Researcher: The target is desampylase from Halobacteria: MTSSRLSLAADARDSILSHAREGAAGDPPAEVCGVLAGDSDARTVTAAHPVSNVAAEPRVAYELDPEETVSILEAIESAGDDAVGFYHSHPESDPVPSATDRERASWPGYVYLICSPDGRMTAHEWTGDEFRELSVAVE

The starting minibinder is: QSNLRRIHIELEVELDDDEEYTANMVVEVDLDEPSMQPVDAELTDKDGNKKKVKAMVFVVDGVIKVMLPKSKNSIYEAPPN

Predicted structure:
Amino acid sequence: MTSSRLSLAADARDSILSHAREGAAGDPPAEVCGVLAGDSDARTVTAAHPVSNVAAEPRVAYELDPEETVSILEAIESAGDDAVGFYHSHPESDPVPSATDRERASWPGYVYLICSPDGRMTAHEWTGDEFRELSVAVE
Amino acid sequence: QSNLRRIHIELEVELDDDEEYTANMVVEVDLDEPSMQPVDAELTDKDGNKKKVKAMVFVVDGVIKVMLPKSKNSIYEAPPN
């Protein structure tokens, strides 16, 4: 029954990568983050919504701005879509979950997508106990 | 400085299975500081059956808002105090 695949719209992929590259071009480079919208049951992402990273050390960490996040979640709801999960970038390291990423994961069934400025991406579903890798299919 | 308050939240919610639940959770928040945090919540259905879920609790503009998984994508505002 469990799907191991995430469908990611090409426009959403491009916007995530563009955002990640903007963060990496900073001095110092910074992680970027945002909310993934689409269809949770189908594990389909149709849009990516950037959110300001308010972490104290944005070079190596991210924290979604709470006000922007609520506003985006309300907008996604109003459009009839689902909040599928979150994304963030690793400007200087591989796009795999760090210890901090695992420590902060909280919502079973949410997708966590990690992007490198070079275009590599991984996606994981939080099960409540661990990250379970999803294959990313750009469509 | 600790402006944290321990707040008990009870909400009537409808999930995407069209069933109504009472959600109960306890959160520690500073109402003057915007935040978001996951919180353990307990759902009770109309028959008294209970299950645990994770909720996301936000503080924005001094208001507590709660999002539950599979809640027809609704964000609920908790009553003040």
């Amino acid at each position: 029954m469990t799907s191991s695949r995430l469908s990611l719209a090409a426009d959403a992929r491009d916007s995530i990568l563009s955002h990640a590259r903007e963060g990496a071009a900073g001095d110092p480079p910074a992680e970027v983050c945002g909310v993934l919208a689409g269809d949770s049951d189908a594990r389909t992402v149709t849009a990516a919504h950037p959110v300001s990273n308010v972490a104290a050390e944005p070079r190596v960490a991210y924290e979604l701005d709470p006000e922007e996040t609520v506003s985006i979640l309300e907008a996604i709801e109003s459009a009839g879509d689902d909040a599928v999960g979150f994304y963030h970038s690793h400007p200087e390291s591989d796009p795999v979950p760090s210890a901090t990423d695992r420590e902060r994961a909280s919502w079973p069934g949410y997708v966590y997508l990690i992007c490198s400025p070079d275009g590599r991406m991984t996606a994981h579903e939080w099960t409540g106990d661990e990250f379970r890798e999803l294959s990313v299919a750009v469509e | 400085q600790s402006n944290l308050r321990r707040i008990h939240i009870e909400l009537e919610v409808e999930l995407d299975d069209d069933e109504e639940y009472t959600a109960n959770m306890v959160v520690e928040v500073d109402l003057d500081e915007p935040s978001m945090q996951p919180v353990d919540a307990e759902l009770t259905d109309k028959d008294g059956n209970k299950k645990k879920v994770k909720a996301m609790v936000f503080v924005v503009d001094g208001v507590i808002k709660v999002m539950l998984p599979k809640s027809k994508n609704s964000i609920y505002e908790a009553p003040p105090n």

Modeller: All structures and outcomes here come from computed predictions, not measurements.

Researcher: Might the binder edits M56->Q, M67->V and I75->V weaken binding?

Modeller: Predicted binding is stronger, in fact, and this mutant becomes the reference, the design that further edits build on. Q56 keeps methionine's contact with target W107, and its amide adds a hydrogen bond to the backbone of target S106. V67 still meets target L73 and W107, while V75 keeps target E74 but loses L73. The new bond plausibly helps, though no edit is isolated.

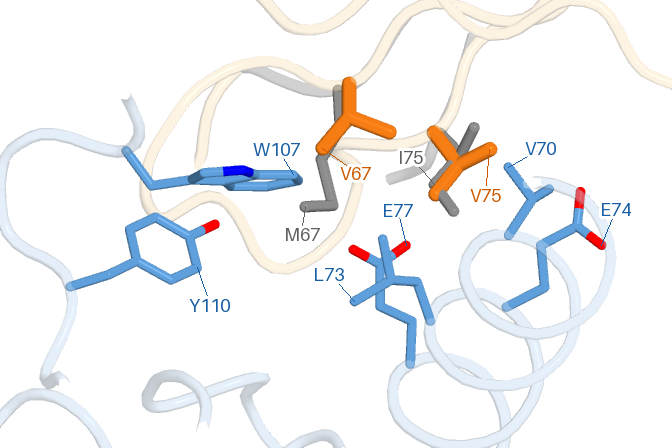
Binder edits I75->V and M67->V, old side chains gray and new orange, with target L73, E74 and W107 in blue. Dashes in these pictures mark polar contacts in a single prediction; a bond that most other predictions lack is treated as absent in the text.

Researcher: Do Q56->V, F58->L and S74->A strengthen binding?

Modeller: No, predicted binding gets far weaker. Valine cannot make glutamine's hydrogen bond to target S106, leucine no longer reaches target W107, and alanine loses serine's side-chain bond to target E77. Any of these could contribute.

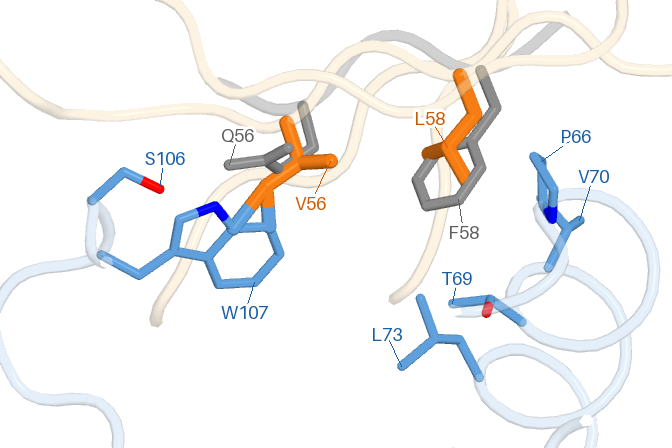
F58->L and Q56->V beside target P66, V70, S106 and W107.

Researcher: How would Q56->I and K70->H change the interaction?

Modeller: They are predicted to weaken it greatly. Isoleucine rests against target W107 but gives up the S106 bond. Binder K70 touches target G109 and Y110 and bonds to the G109 backbone, whereas the shorter histidine finds no lasting partner.

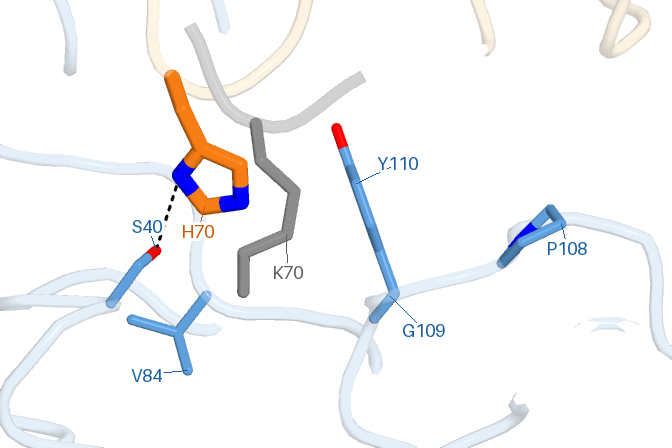
K70->H near target P108, G109 and Y110.

Researcher: True or false: F58->W, V60->R and K70->Y would cost some binding.

Modeller: True, much of the predicted binding is lost. In the reference, binder F58 lies against target P66, T69, V70 and W107, with binder V60 beside target E67. Bulkier residues may crowd this surface, but the mutant cannot be placed reliably, so its contacts are unknown.

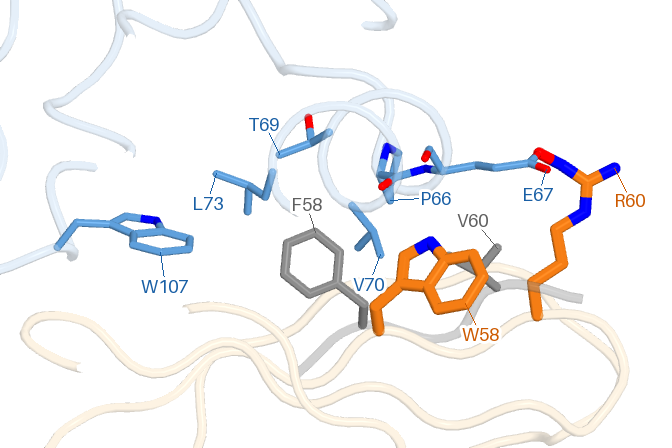
F58->W and V60->R with target P66, E67, V70 and W107.

Researcher: Could you tell me whether P34->A, P69->S and P80->V make a weaker binder?

Modeller: It is predicted to be stronger, and becomes the reference. All three sit in loops: before and after, positions 34 and 69 only graze the target, and 80 makes no stable contact. Elsewhere, binder F58 gains target L73, and binder M36 trades target L64 for W107. Removing rigid prolines may let the strands settle differently, but the edited residues' contacts don't explain the gain.

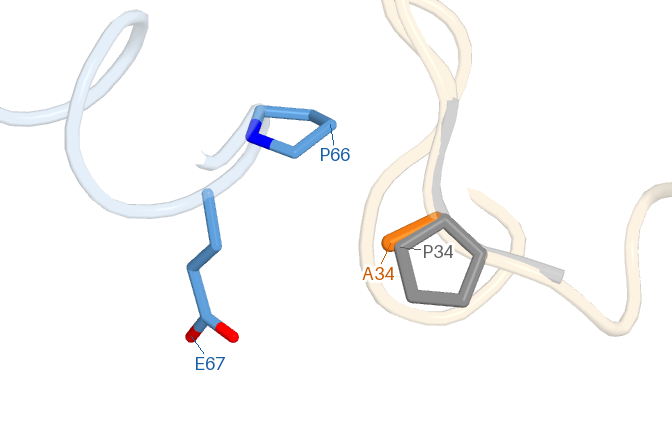
P34->A near target P66 and E67.

Researcher: Does reverting with Q56->M and V75->I strengthen binding?

Modeller: No, modelled binding falls sharply. Methionine keeps target W107 but loses glutamine's hydrogen bonds, which now reach both the backbone and side chain of target S106. Binder M36 and F58 also slip off target W107. Isoleucine meets target L73 and E74 as valine does, so the clearer loss is at 56.

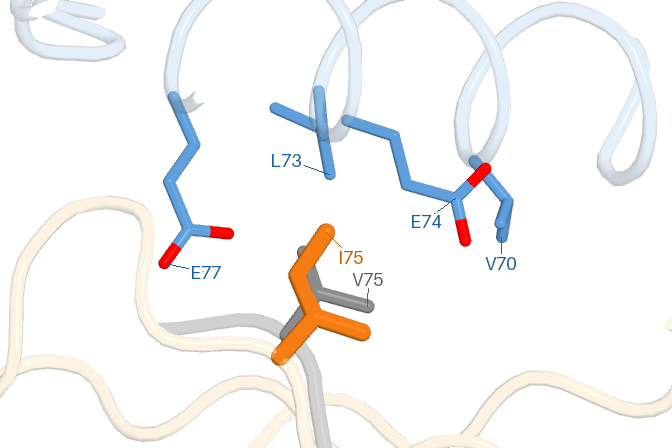
V75->I beside target L73, E74 and E77.

Researcher: How would K54->A with Q56->M affect the interaction?

Modeller: The prediction is a weaker one. Alanine still touches target P108, as lysine does, while methionine again forfeits the bonds to target S106, the likelier cause.

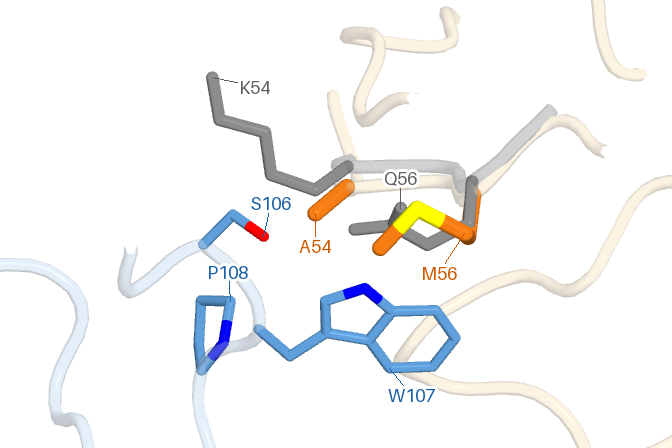
Q56->M and K54->A with target S106, W107 and P108.

Researcher: True or false: A34->G, F58->H and L68->R would reduce binding.

Modeller: True, the predicted loss is large. Binder A34 and L68 only brush the target, but F58 covers a largely nonpolar patch including target V70, L73 and W107. The smaller, more polar histidine probably suits it poorly, though no dependable bound arrangement emerges to show this.

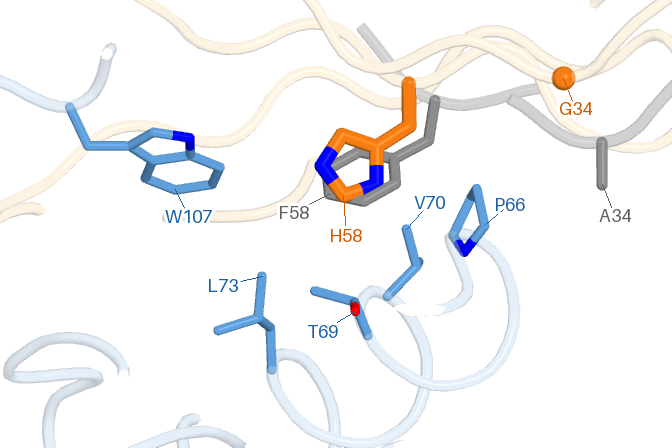
F58->H and A34->G near target P66, V70, L73 and W107.

Researcher: I wonder whether Q1->N and N73->G weaken the binder.

Modeller: They strengthen its predicted binding, making this the reference. Position 1 has no settled contact either way. Binder N73 hardly reaches target E77, whereas G73 hydrogen bonds through its backbone to target Y110, and neighbouring binder K72 gains a backbone-to-backbone bond with target A83. Glycine's conformational freedom may let this loop fit more closely.

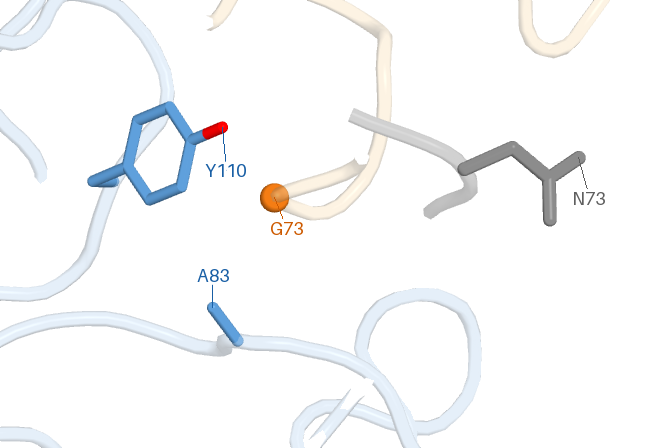
N73->G, with the old binder laid onto the new pose, near target A83 and Y110.

Researcher: Do F58->S, K65->E and S74->F improve binding?

Modeller: No, computed binding is far weaker, and the mutant's placement is uncertain. Serine removes the ring covering the target's nonpolar patch. Binder K65 forms a salt bridge with target E74, which glutamate would probably repel instead. Binder S74, only skimming target E77, has little contact to lose.

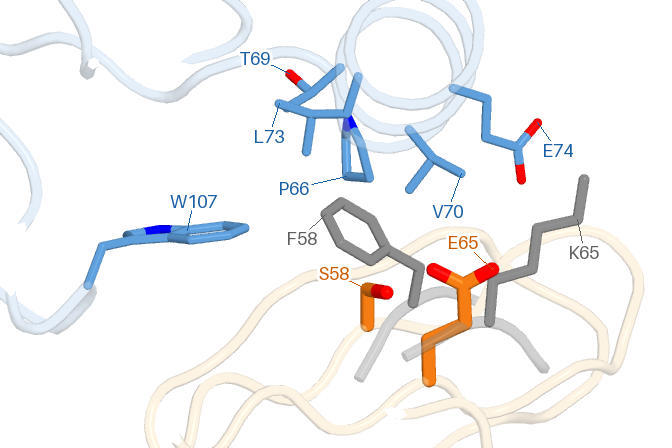
F58->S and K65->E with target V70, L73, E74 and W107.

Researcher: What would F58->H and L68->H do to the interaction?

Modeller: They would weaken it severely in the prediction, leaving no trustworthy complex. Binder L68 lies at the fringe, by target Y110, so losing F58's hydrophobic packing is the more natural explanation, although changing 68 could disturb its strand.

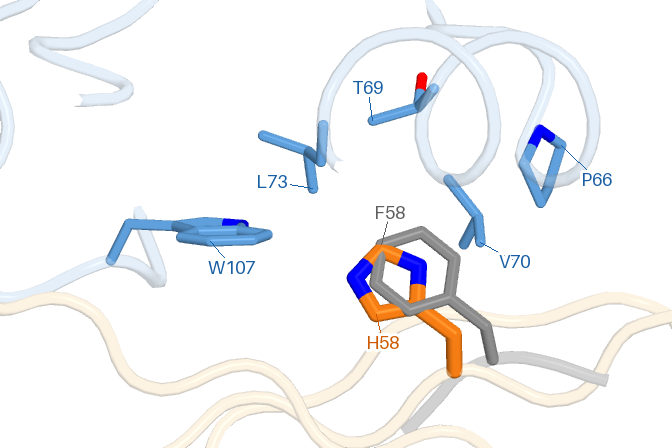
F58->H among target P66, T69, V70, L73 and W107.

Researcher: True or false: F58->H, V67->S and G73->I would sacrifice binding.

Modeller: True, a great deal of it by prediction. Binder F58 and V67 both touch target W107, and both become more polar. Isoleucine may also resist the loop shape that bonds binder G73 to target Y110. These are inferences, since the mutant's contacts cannot be assigned.

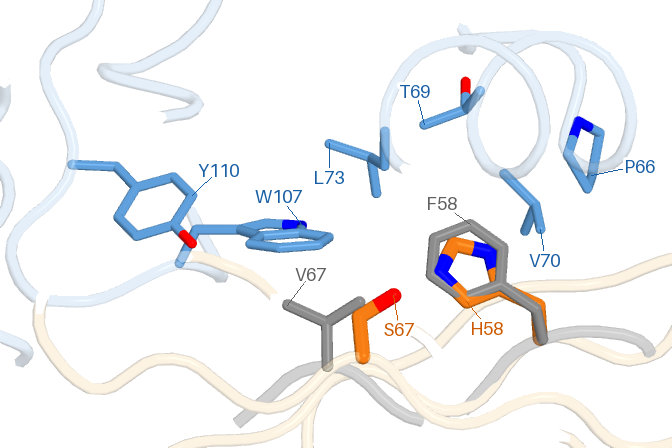
F58->H and V67->S near target L73, W107 and Y110.

Researcher: Might K54->L and Q56->I give a weaker binder?

Modeller: Yes, one expected to be far weaker. Leucine preserves the contact with target P108, and isoleucine touches target S106 and W107 but forms neither hydrogen bond. Packing alone seems a poor substitute for the amide.

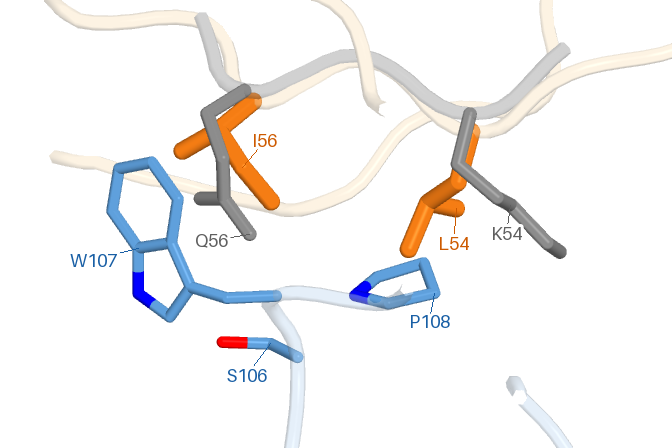
Q56->I and K54->L beside target S106, W107 and P108.

Researcher: Do Q56->E, D61->E and K72->T strengthen binding?

Modeller: No, predicted binding drops steeply. Glutamate has glutamine's shape but lacks its hydrogen bond donor, and both bonds to target S106 disappear. E61 leaves a negative charge near target E67. Threonine keeps target D82 but loses lysine's contact with target S40, salt bridge with D41 and backbone bond with A83. Binder G73 also lets go of target Y110.

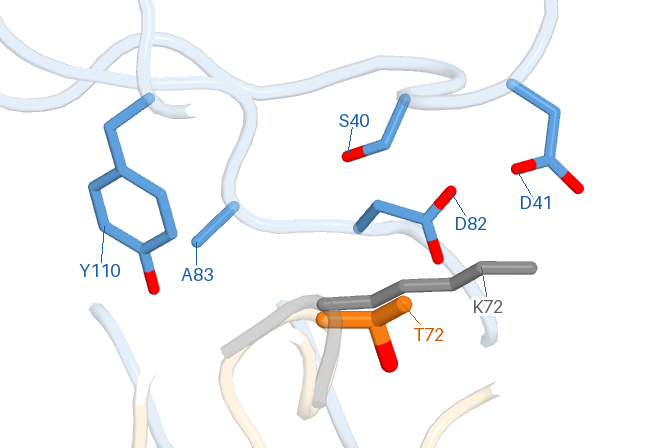
K72->T with target S40, D41, D82 and A83.

Researcher: How would K54->Q and Q56->M change binding?

Modeller: They are expected to weaken it. Q54 touches target P108 as lysine does, but does not take over the bonds to target S106 that methionine loses. The amide appears to need position 56.

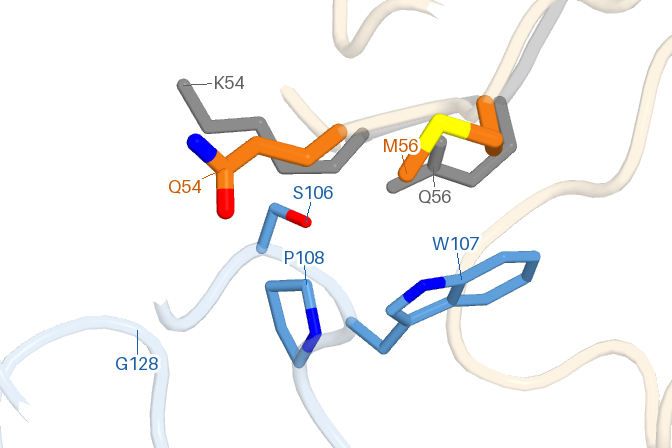
Q56->M and K54->Q near target S106, W107 and P108.

Researcher: True or false: N1->M and V75->Y would cost binding.

Modeller: True, and the modelled cost is large. Position 1 still has no regular partner. Tyrosine keeps target E74 but loses valine's contact with target L73 and backbone bond to E77, while binder K72 loses its salt bridge with target D41. The large ring may displace the loop.

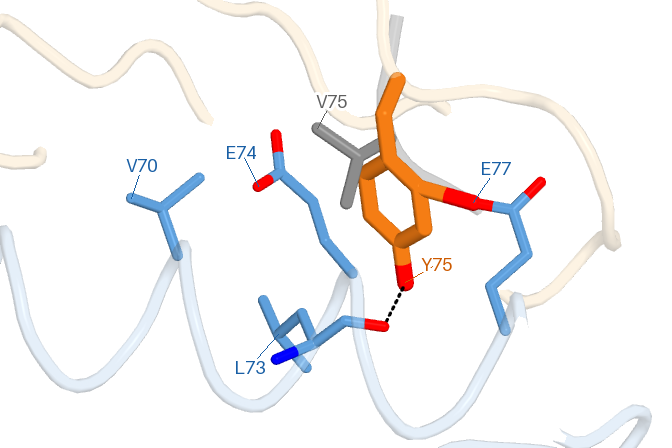
V75->Y beside target L73, E74 and E77.

Researcher: Which design is best overall?

Modeller: The reference carrying Q1->N, P34->A, M56->Q, M67->V, P69->S, N73->G, I75->V and P80->V, predicted to bind far better than the start: NSNLRRIHIELEVELDDDEEYTANMVVEVDLDEASMQPVDAELTDKDGNKKKVKAQVFVVDGVIKVVLSKSKGSVYEAPVN

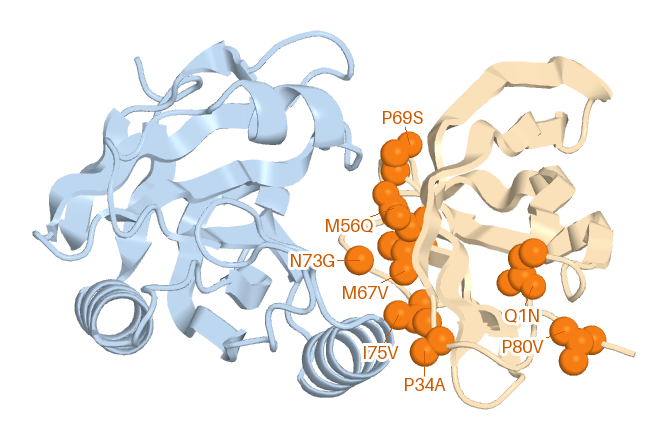
The final complex, target pale blue and binder pale orange, with side chains that differ from the start as orange spheres.

Researcher: What does this target want from a binder?

Modeller: The predictions favor a hydrophobic centre bordered by well-placed polar groups. On the binder's strands, phenylalanine at 58 spans the target's P66 to L73 helical face and W107, flanked by nonpolar M36 and V67. Glutamine at 56 hydrogen bonds to target S106, and lysine at 65 pairs with target E74. In the binder's loop, they favor lysine at 72 for target D41, glycine at 73 for a backbone bond to target Y110, and compact valine at 75.

They argue against hydrophobic or acidic residues at 56, smaller, larger or more polar replacements at 58, and a bulky ring at 75. Because every mutant combines edits, these preferences are inferred, with the most consistent support for binder Q56 and F58.